Design review of a minibinder against Lactococcus RusA

The site on RusA, a prophage-encoded Holliday junction resolvase from Lactococcus, posed a mixed chemical problem. Its helices presented tryptophans and aliphatic side chains right beside acidic residues, so a binder had to cover a greasy surface while accommodating charges that are costly to strip of water. All structures were computer models, and every effect on binding was predicted from them rather than measured.

Target sequence: MVVINLDPYPSPRPRFSKRGTYMPSEYTAWKKKFLKEWLKHNLSKYDPGVAIAVDLKFYIKPPKAIARVKKNQNILKSETWRVVKKPDLDNLEKSVLDSVNGHAYEDDNQISDLHSCKRYSLNPRVEIVIREDGLGQDEISSVRMGKRDIKILKSATNIVDFWNACTEFYSDEELAWAWLHPELVEQK

Starting binder, 87 residues: GNIVINESPNLAIAVFEEEDKERDTITKVIVAPKIEGDYVKIVILVEKITGSVLNYTLRTYYIPRGEQSLKDLARELIEKAVARALQ

Structure prediction before any mutation:
Amino acid sequence: MVVINLDPYPSPRPRFSKRGTYMPSEYTAWKKKFLKEWLKHNLSKYDPGVAIAVDLKFYIKPPKAIARVKKNQNILKSETWRVVKKPDLDNLEKSVLDSVNGHAYEDDNQISDLHSCKRYSLNPRVEIVIREDGLGQDEISSVRMGKRDIKILKSATNIVDFWNACTEFYSDEELAWAWLHPELVEQK
Amino acid sequence: GNIVINESPNLAIAVFEEEDKERDTITKVIVAPKIEGDYVKIVILVEKITGSVLNYTLRTYYIPRGEQSLKDLARELIEKAVARALQ
Repeated sequence: MVVINLDPYPSPRPRFSKRGTYMPSEYTAWKKKFLKEWLKHNLSKYDPGVAIAVDLKFYIKPPKAIARVKKNQNILKSETWRVVKKPDLDNLEKSVLDSVNGHAYEDDNQISDLHSCKRYSLNPRVEIVIREDGLGQDEISSVRMGKRDIKILKSATNIVDFWNACTEFYSDEELAWAWLHPELVEQK
Repeated sequence: GNIVINESPNLAIAVFEEEDKERDTITKVIVAPKIEGDYVKIVILVEKITGSVLNYTLRTYYIPRGEQSLKDLARELIEKAVARALQ
């Protein structure tokens, strides 16, 4: 998880001039600052063609009318207050995804799963998780192997020897998983 | 954490494991490039166990067969995958 200690900032509509479209300078400055903070974490860029999942949490400074009330302090500290006013969540997503485009991933078209939320908080920030969008734990929960191959798995000194010694057919993916979880391998 | 690489003529497999006791997290990575005709099949498994919760990603893709040895390719790929996983 990456924490960017900046107030969430919604992507504005483009401005128009005789020279073409442009963005307001305040937004451009915010994106540069966001990227600068992102780059401090020294995270590798995902390769082209890799499906990625992104989780975003936007912690937004509450209006003064809410923040002044003592009864609201416990809820604000718990960060559970749902924001049902501007800024729009999709504009918040766009500002973050554009800021790290070409740096966290080659192109935001790689994002196959996006989840986000916005909450009032006394500690405004953006929390970001970027990971590969993969099979997940419930797609490979066990591997079924013949008795002989289970013995090979348990006796092999390295993974290549196990991989090459199996007597029955298994996918490379199943062999990798079985190596990490020999105790979960089921006998056919 | 250590990276261990083993190989055979058409297969190289790099394995990594590291325990972070402060975060109660075990990270395991397998990278397995394999020659399949004119292509190299690449399997990458990244697993994180935090407490009793297991999360993993499994990626399979193909690249054209090149001049780089499978061992050097496995090392390059697992170093990248480990750096990303420990962030």

The binder laid a sheet of strands across these helices. Each round made substitutions in the template, meaning the best design up to that point, and was judged against it.

Round 1 changed Val53 to Pro and Arg84 to Lys. Val53, in a binder loop, had no lasting contact with the target, while Arg84, on the binder's helix, lay against target Ser44 and Tyr46. The pair came out ahead in the prediction and became the template. Neither new residue held a steady contact, but binder Ile30 now reached target Trp179, and binder Glu47 and Leu54 settled against target His181. Proline may have stiffened the loop, though the two effects were not separated.

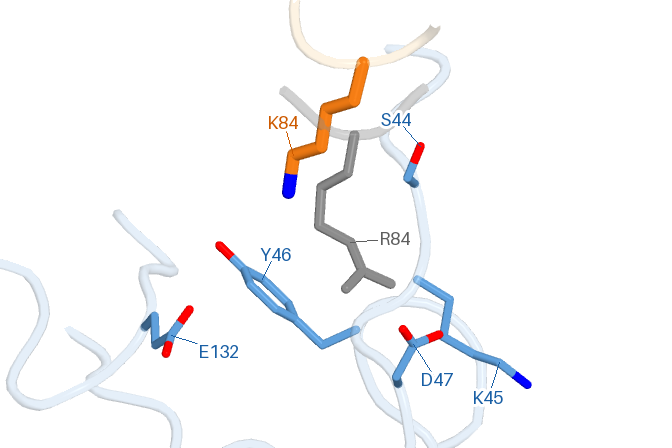
Arg84 to Lys, with the old side chain gray, the new one orange, and target Ser44, Tyr46, Asp47 and Glu132 blue. In every panel, a dashed line is a polar contact in that particular model; only those that persist from model to model count as bonds in the text.

Round 2 combined Ala32 to Tyr, in strand 3, with Leu45 to Ala, in strand 4. The alanine had touched target Trp163, and the leucine had covered target Ala176, Trp177 and Leu180. Predicted affinity was far lower, and the binder could not be placed reliably. Crowding at one position, a cavity at the other, or both could have been responsible.

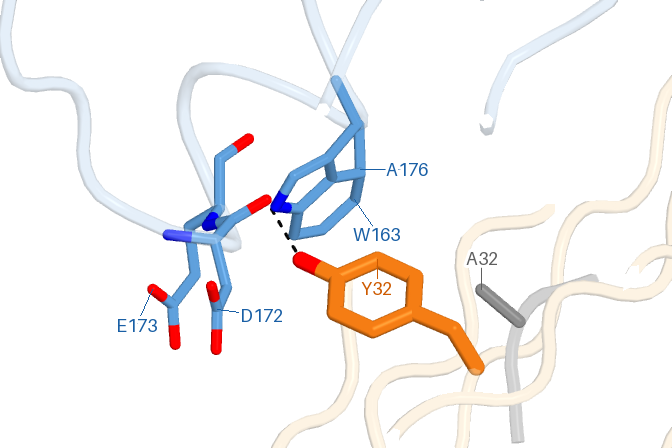
Ala32 to Tyr, with target Trp163, Asp172, Glu173 and Ala176.

In round 3, Tyr56 to Ile replaced a strand 5 residue that rested on target Ile140 and Trp177 and hydrogen-bonded to the Ile140 backbone. The substitution was predicted to be deleterious. Isoleucine only grazed target Trp177 and His181, probably because it lacked the ring's reach, and it had no hydroxyl to offer the backbone.

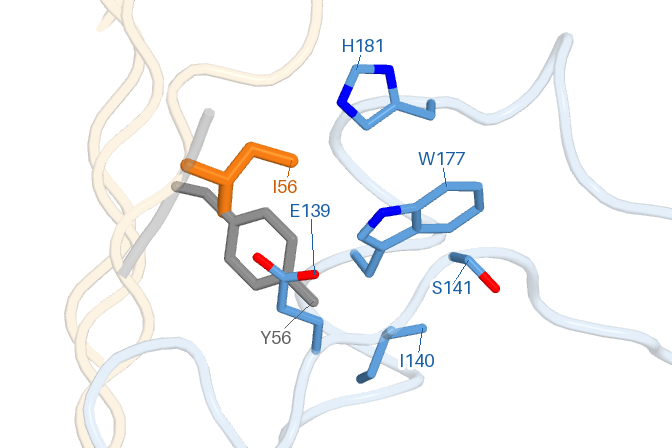
Tyr56 to Ile, with target Ile140, Trp177 and His181.

Round 4 paired Asn6 to Leu with Arg59 to Tyr. Asn6, in strand 1, had lain against target Asn158 and Val160, and Arg59, in strand 5, had formed a salt bridge with target Glu132. This variant was expected to be a weaker binder. Leucine kept the same neighbors, while tyrosine touched target Glu132 and Leu135. Losing the charge pair was a plausible cost, even though binder Lys84 picked up its own bridge to Glu132.

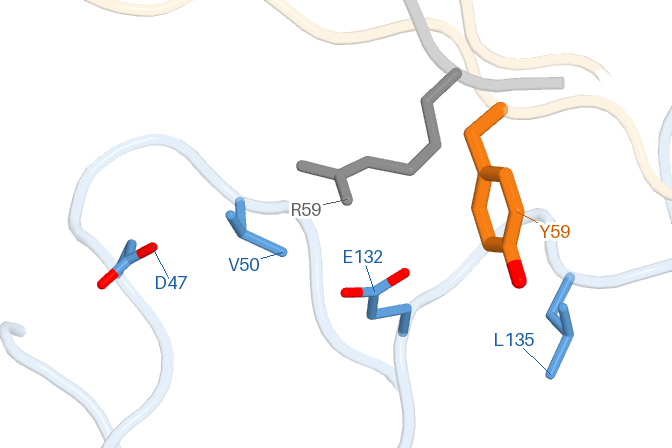
Arg59 to Tyr, with target Asp47, Val50, Glu132 and Leu135.

Round 5 tested Ile30 to Gln in strand 3, where isoleucine sat among target Ile159, Ala176, Trp179 and Leu180. It came out far behind in the prediction, with no dependable binding arrangement. An amide in this nonpolar hollow would likely have given up water without finding replacement hydrogen bonds.

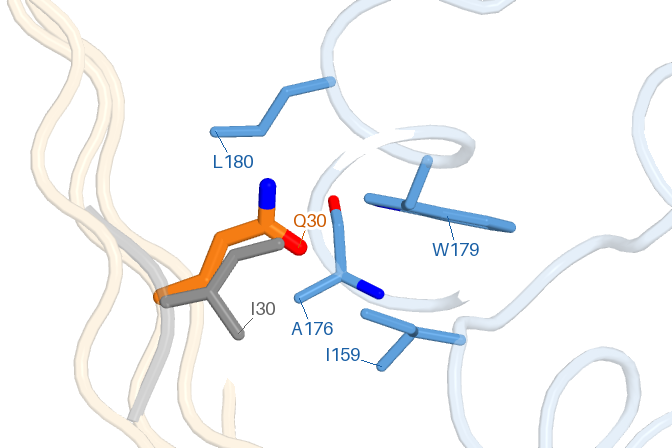
Ile30 to Gln, with the variant laid onto the earlier pose beside target Ile159, Ala176, Trp179 and Leu180.

Round 6 changed Ile30 to Leu, in that same hollow, and Ala32 to Met, next to target Trp163. Together they were predicted to be beneficial, and both entered the template. Leu30 traded target Ile159 for Trp163 while keeping its other partners, and Met32 stretched across target Trp163 and Asp172. Fuller coverage of the tryptophan may have outweighed the loss of a hydrogen bond from binder Ser8 to target Asn164, but neither substitution could be credited alone.

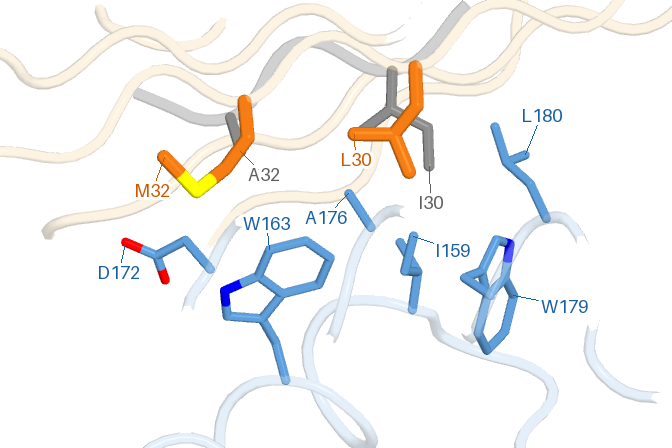
Ile30 to Leu and Ala32 to Met, with target Ile159, Trp163, Asp172, Ala176, Trp179 and Leu180.

Round 7 made two substitutions in strand 5, Arg59 to His and Tyr61 to Lys. The arginine had paired with target Glu132, and the tyrosine had rested on the target loop of Pro48, Gly49 and Val50. Predicted affinity was lower. The binder shifted, His59 scarcely reached Glu132, Lys61 found no stable partner, and Leu30 left target Trp163 and Trp179. Weakening both holds on this strand probably disturbed the rest of the sheet's fit.

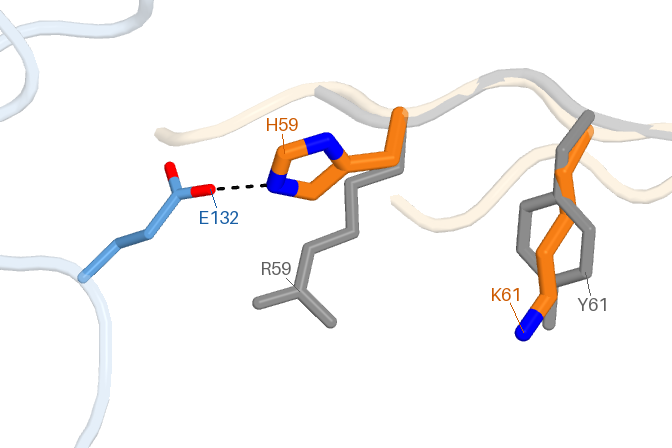
Tyr61 to Lys and Arg59 to His, with the old binder laid onto the new pose near target Glu132.

Round 8 brought Glu7 to Leu and Tyr56 to Glu. Glu7, in strand 1, had only brushed target Val160, whereas Tyr56 had contacted target Trp177 and the Ile140 backbone. The combination was predicted to be severely damaging, and no trustworthy placement emerged. Given round 3, exchanging the ring for a carboxylate was the likelier cause.

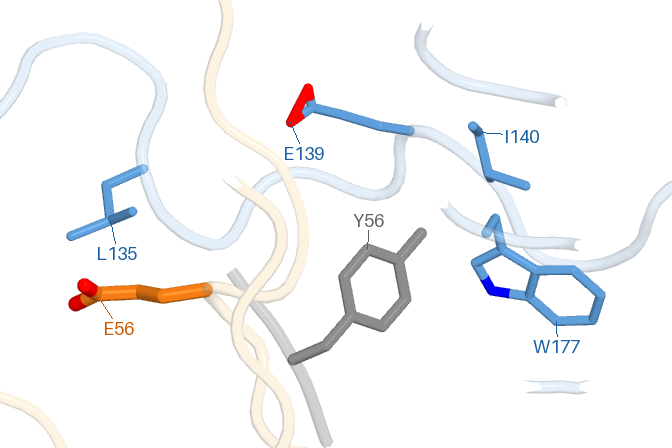
Tyr56 to Glu, with the variant laid onto the earlier pose beside target Leu135, Glu139, Ile140 and Trp177.

In round 9, Thr60 to Ser removed a methyl group from a strand 5 residue hydrogen-bonded to target Glu173. The change was predicted to be neutral, and the template kept threonine. Serine preserved the bond while some packing elsewhere lapsed, suggesting that the methyl contributed little.

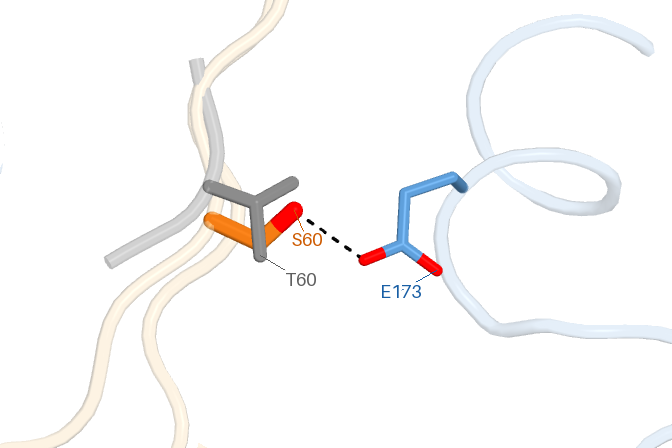
Thr60 to Ser, with target Glu173.

Round 10 joined Leu45 to Phe with Thr57 to Ile. The leucine had fitted against target Ala176, Trp177 and Leu180, and the threonine, in strand 5, against target Leu135. A much weaker binder was expected. Both replacements kept those neighbors, but the binder moved, parting its Lys28 from target Leu180 and its Leu30 from target Trp163. The larger ring may have wedged the sheet away, although Ile57 could have contributed.

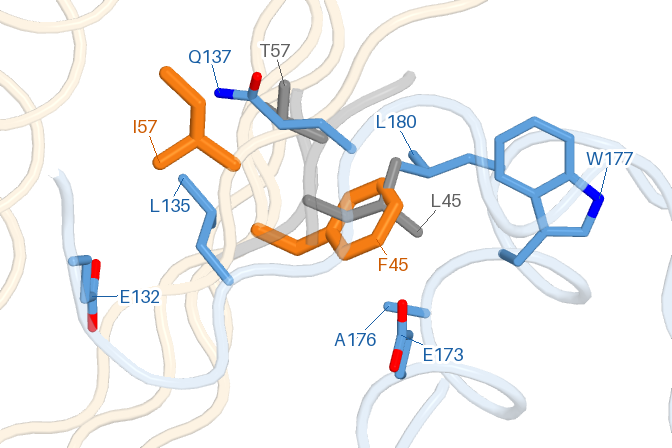
Leu45 to Phe and Thr57 to Ile, with target Leu135, Ala176, Trp177 and Leu180.

Round 11 introduced Val43 to Trp and Arg59 to His. The valine, in strand 4, had touched target Glu173, and the arginine had bridged to target Glu132. The result fell far behind in the prediction. Tryptophan spread over target Asp172, Glu173 and Ala176, histidine made no persistent contact, and the displaced binder's Leu30 lost both target tryptophans. Excess bulk and the missing salt bridge were both reasonable explanations.

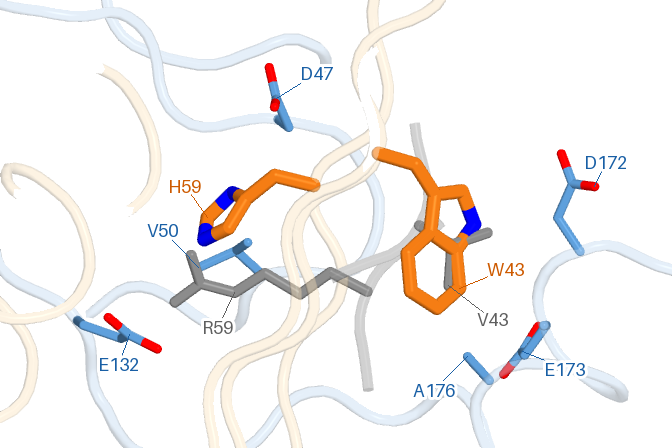
Val43 to Trp and Arg59 to His, with target Glu132, Asp172, Glu173 and Ala176.

Round 12 tried Glu47 to Thr in strand 4, where glutamate had touched and hydrogen-bonded to target His181. Predicted affinity was higher, and this design became the template. Threonine retained the bond and added contact with target Trp177, while binder Lys28 and Ile49 closed in on His181. A short, uncharged side chain apparently allowed a snugger fit while still satisfying the histidine.

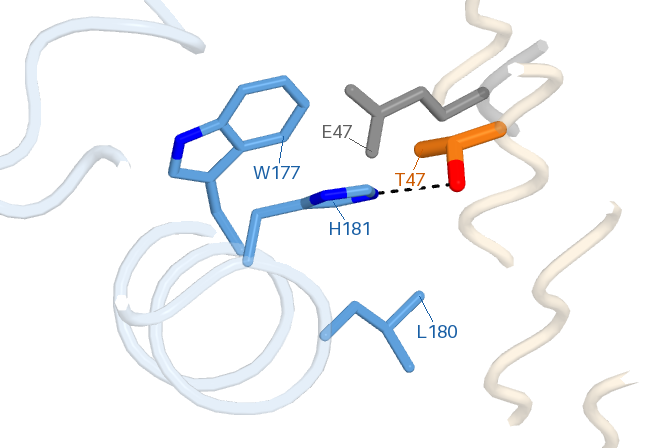
Glu47 to Thr, with target Trp177, Leu180 and His181.

Round 13 changed Leu45 to Trp and Tyr61 to His. The leucine had still covered target Ala176, Trp177 and Leu180, and the tyrosine target Pro48 and Gly49. The pair was predicted to be strongly deleterious. Trp45 missed Ala176, and His61 did not stay on the target loop. The indole was perhaps too large for leucine's seat, with the lost loop contact a possible further cost.

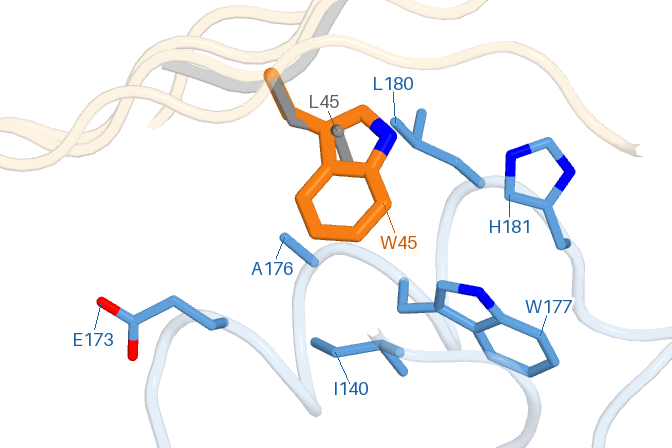
Leu45 to Trp, with the old binder laid onto the new pose near target Ala176, Trp177 and Leu180.

In round 14, Tyr61 to Phe took the hydroxyl off the ring lying on target Pro48 and Gly49. It was predicted to be tolerated, with no real change, and was not carried forward. Phenylalanine made the same contacts, implying that they depended on the ring itself.

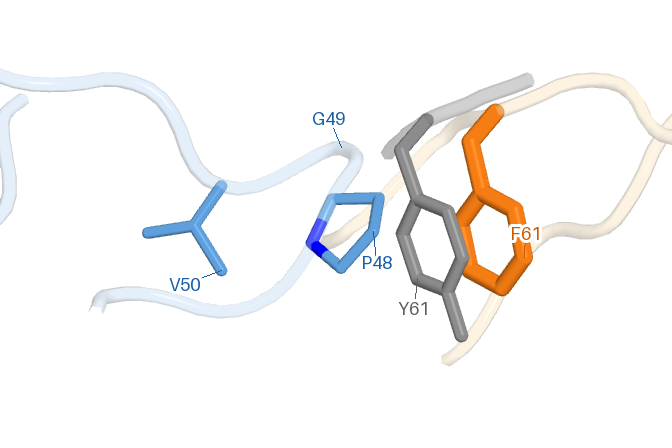
Tyr61 to Phe, with target Pro48, Gly49 and Val50.

Round 15 applied Lys84 to Arg, restoring the starting residue where lysine had no regular target partner. Predicted affinity was about the same, so the template stood. Arginine hydrogen-bonded to the backbone of target Ser44 and leaned on target Tyr46, added contacts that did not explain the flat result. This hinted that Pro53 had mattered more in round 1, although the template had since changed.

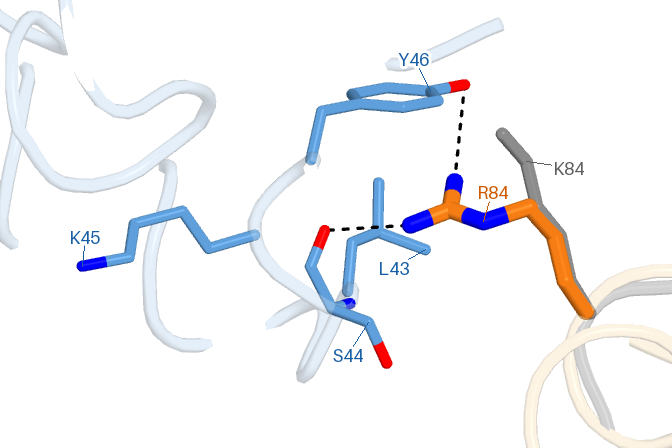
Lys84 to Arg, with the old binder laid onto the new pose near target Leu43, Ser44, Lys45 and Tyr46.

Round 16 examined Lys34 to Met in strand 3, where lysine had formed a salt bridge with target Asp172. This single substitution was predicted to be highly damaging. Methionine still touched the aspartate, but binder Leu30 slipped off target Trp163. Since the two side chains are similar in size, charge was the likely issue, especially with binder Glu36 also close to Asp172.

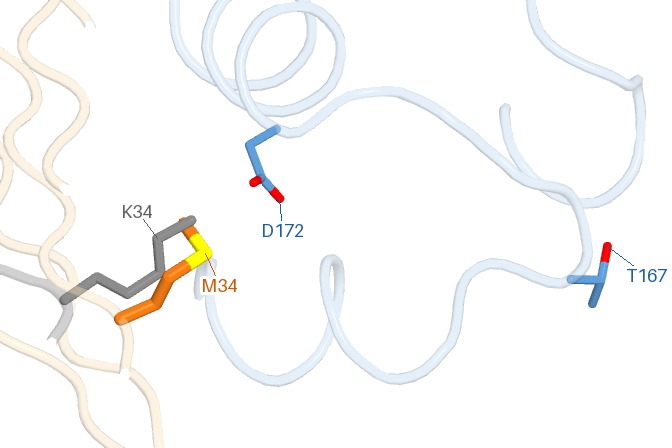
Lys34 to Met, with target Thr167 and Asp172.

Round 17 combined Thr60 to Ser, at the hydrogen bond to target Glu173, with Lys84 to Arg, where lysine had no steady contact. The variant came out level in the prediction and was not adopted. Serine kept the bond and arginine again met target Ser44 and Tyr46, consistent with two conservative changes that did not reinforce each other.

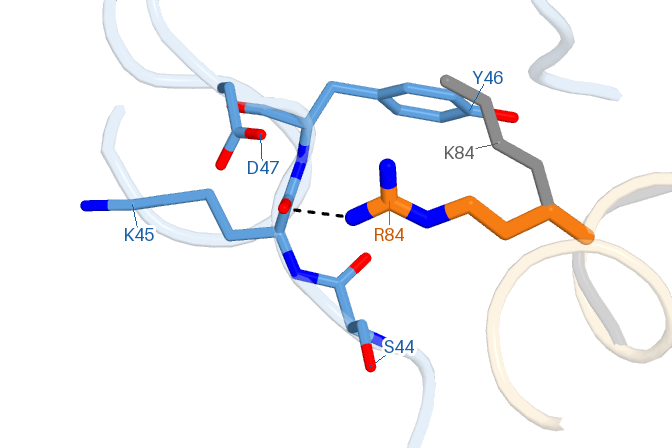
Lys84 to Arg, with the old binder laid onto the new pose near target Ser44, Lys45, Tyr46 and Asp47.

The best design was the round 12 template, carrying Ile30 to Leu, Ala32 to Met, Glu47 to Thr, Val53 to Pro and Arg84 to Lys. It came out far ahead of the start in the prediction, with a confidently modelled interface.

Final binder: GNIVINESPNLAIAVFEEEDKERDTITKVLVMPKIEGDYVKIVILVTKITGSPLNYTLRTYYIPRGEQSLKDLARELIEKAVAKALQ

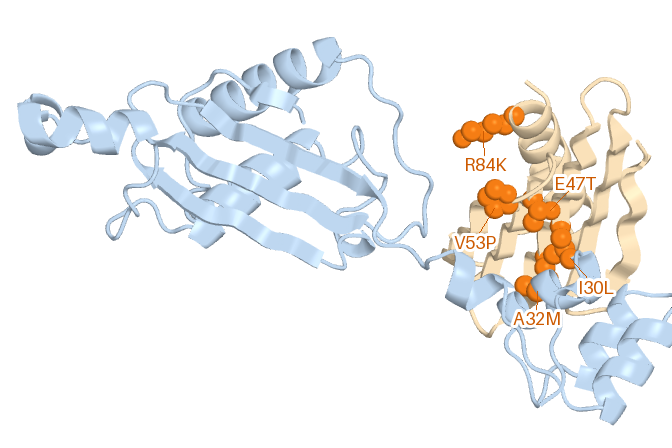
The whole final complex, with the target pale blue, the binder pale orange, and side chains that differ from the start as orange spheres.

Overall, the predictions favored a center of medium-sized nonpolar side chains, with binder Leu30, Met32 and Leu45 covering target Trp163, Ala176, Trp177, Trp179 and Leu180. Binder Leu11 and Ile13 extended that patch but were never varied. At its edges, the preferred binder residues were a compact hydrogen-bonding threonine at 47, a tyrosine at 56 reaching both Trp177 and the target backbone, and tyrosine or phenylalanine at 61. The target's acids were best met by binder Lys34 at Asp172, Arg59 at Glu132, and threonine or serine at 60 for Glu173, with the untested Lys41 bridging to both Asp172 and Glu173.

The clearest things to avoid in the binder were a polar amide at 30, loss of the tyrosine at 56 and loss of the charge at 34. The predictions also disfavored alanine or aromatics at 45, large rings at 32 and 43, replacing Arg59, and lysine or histidine at 61, though these were seen only in paired substitutions.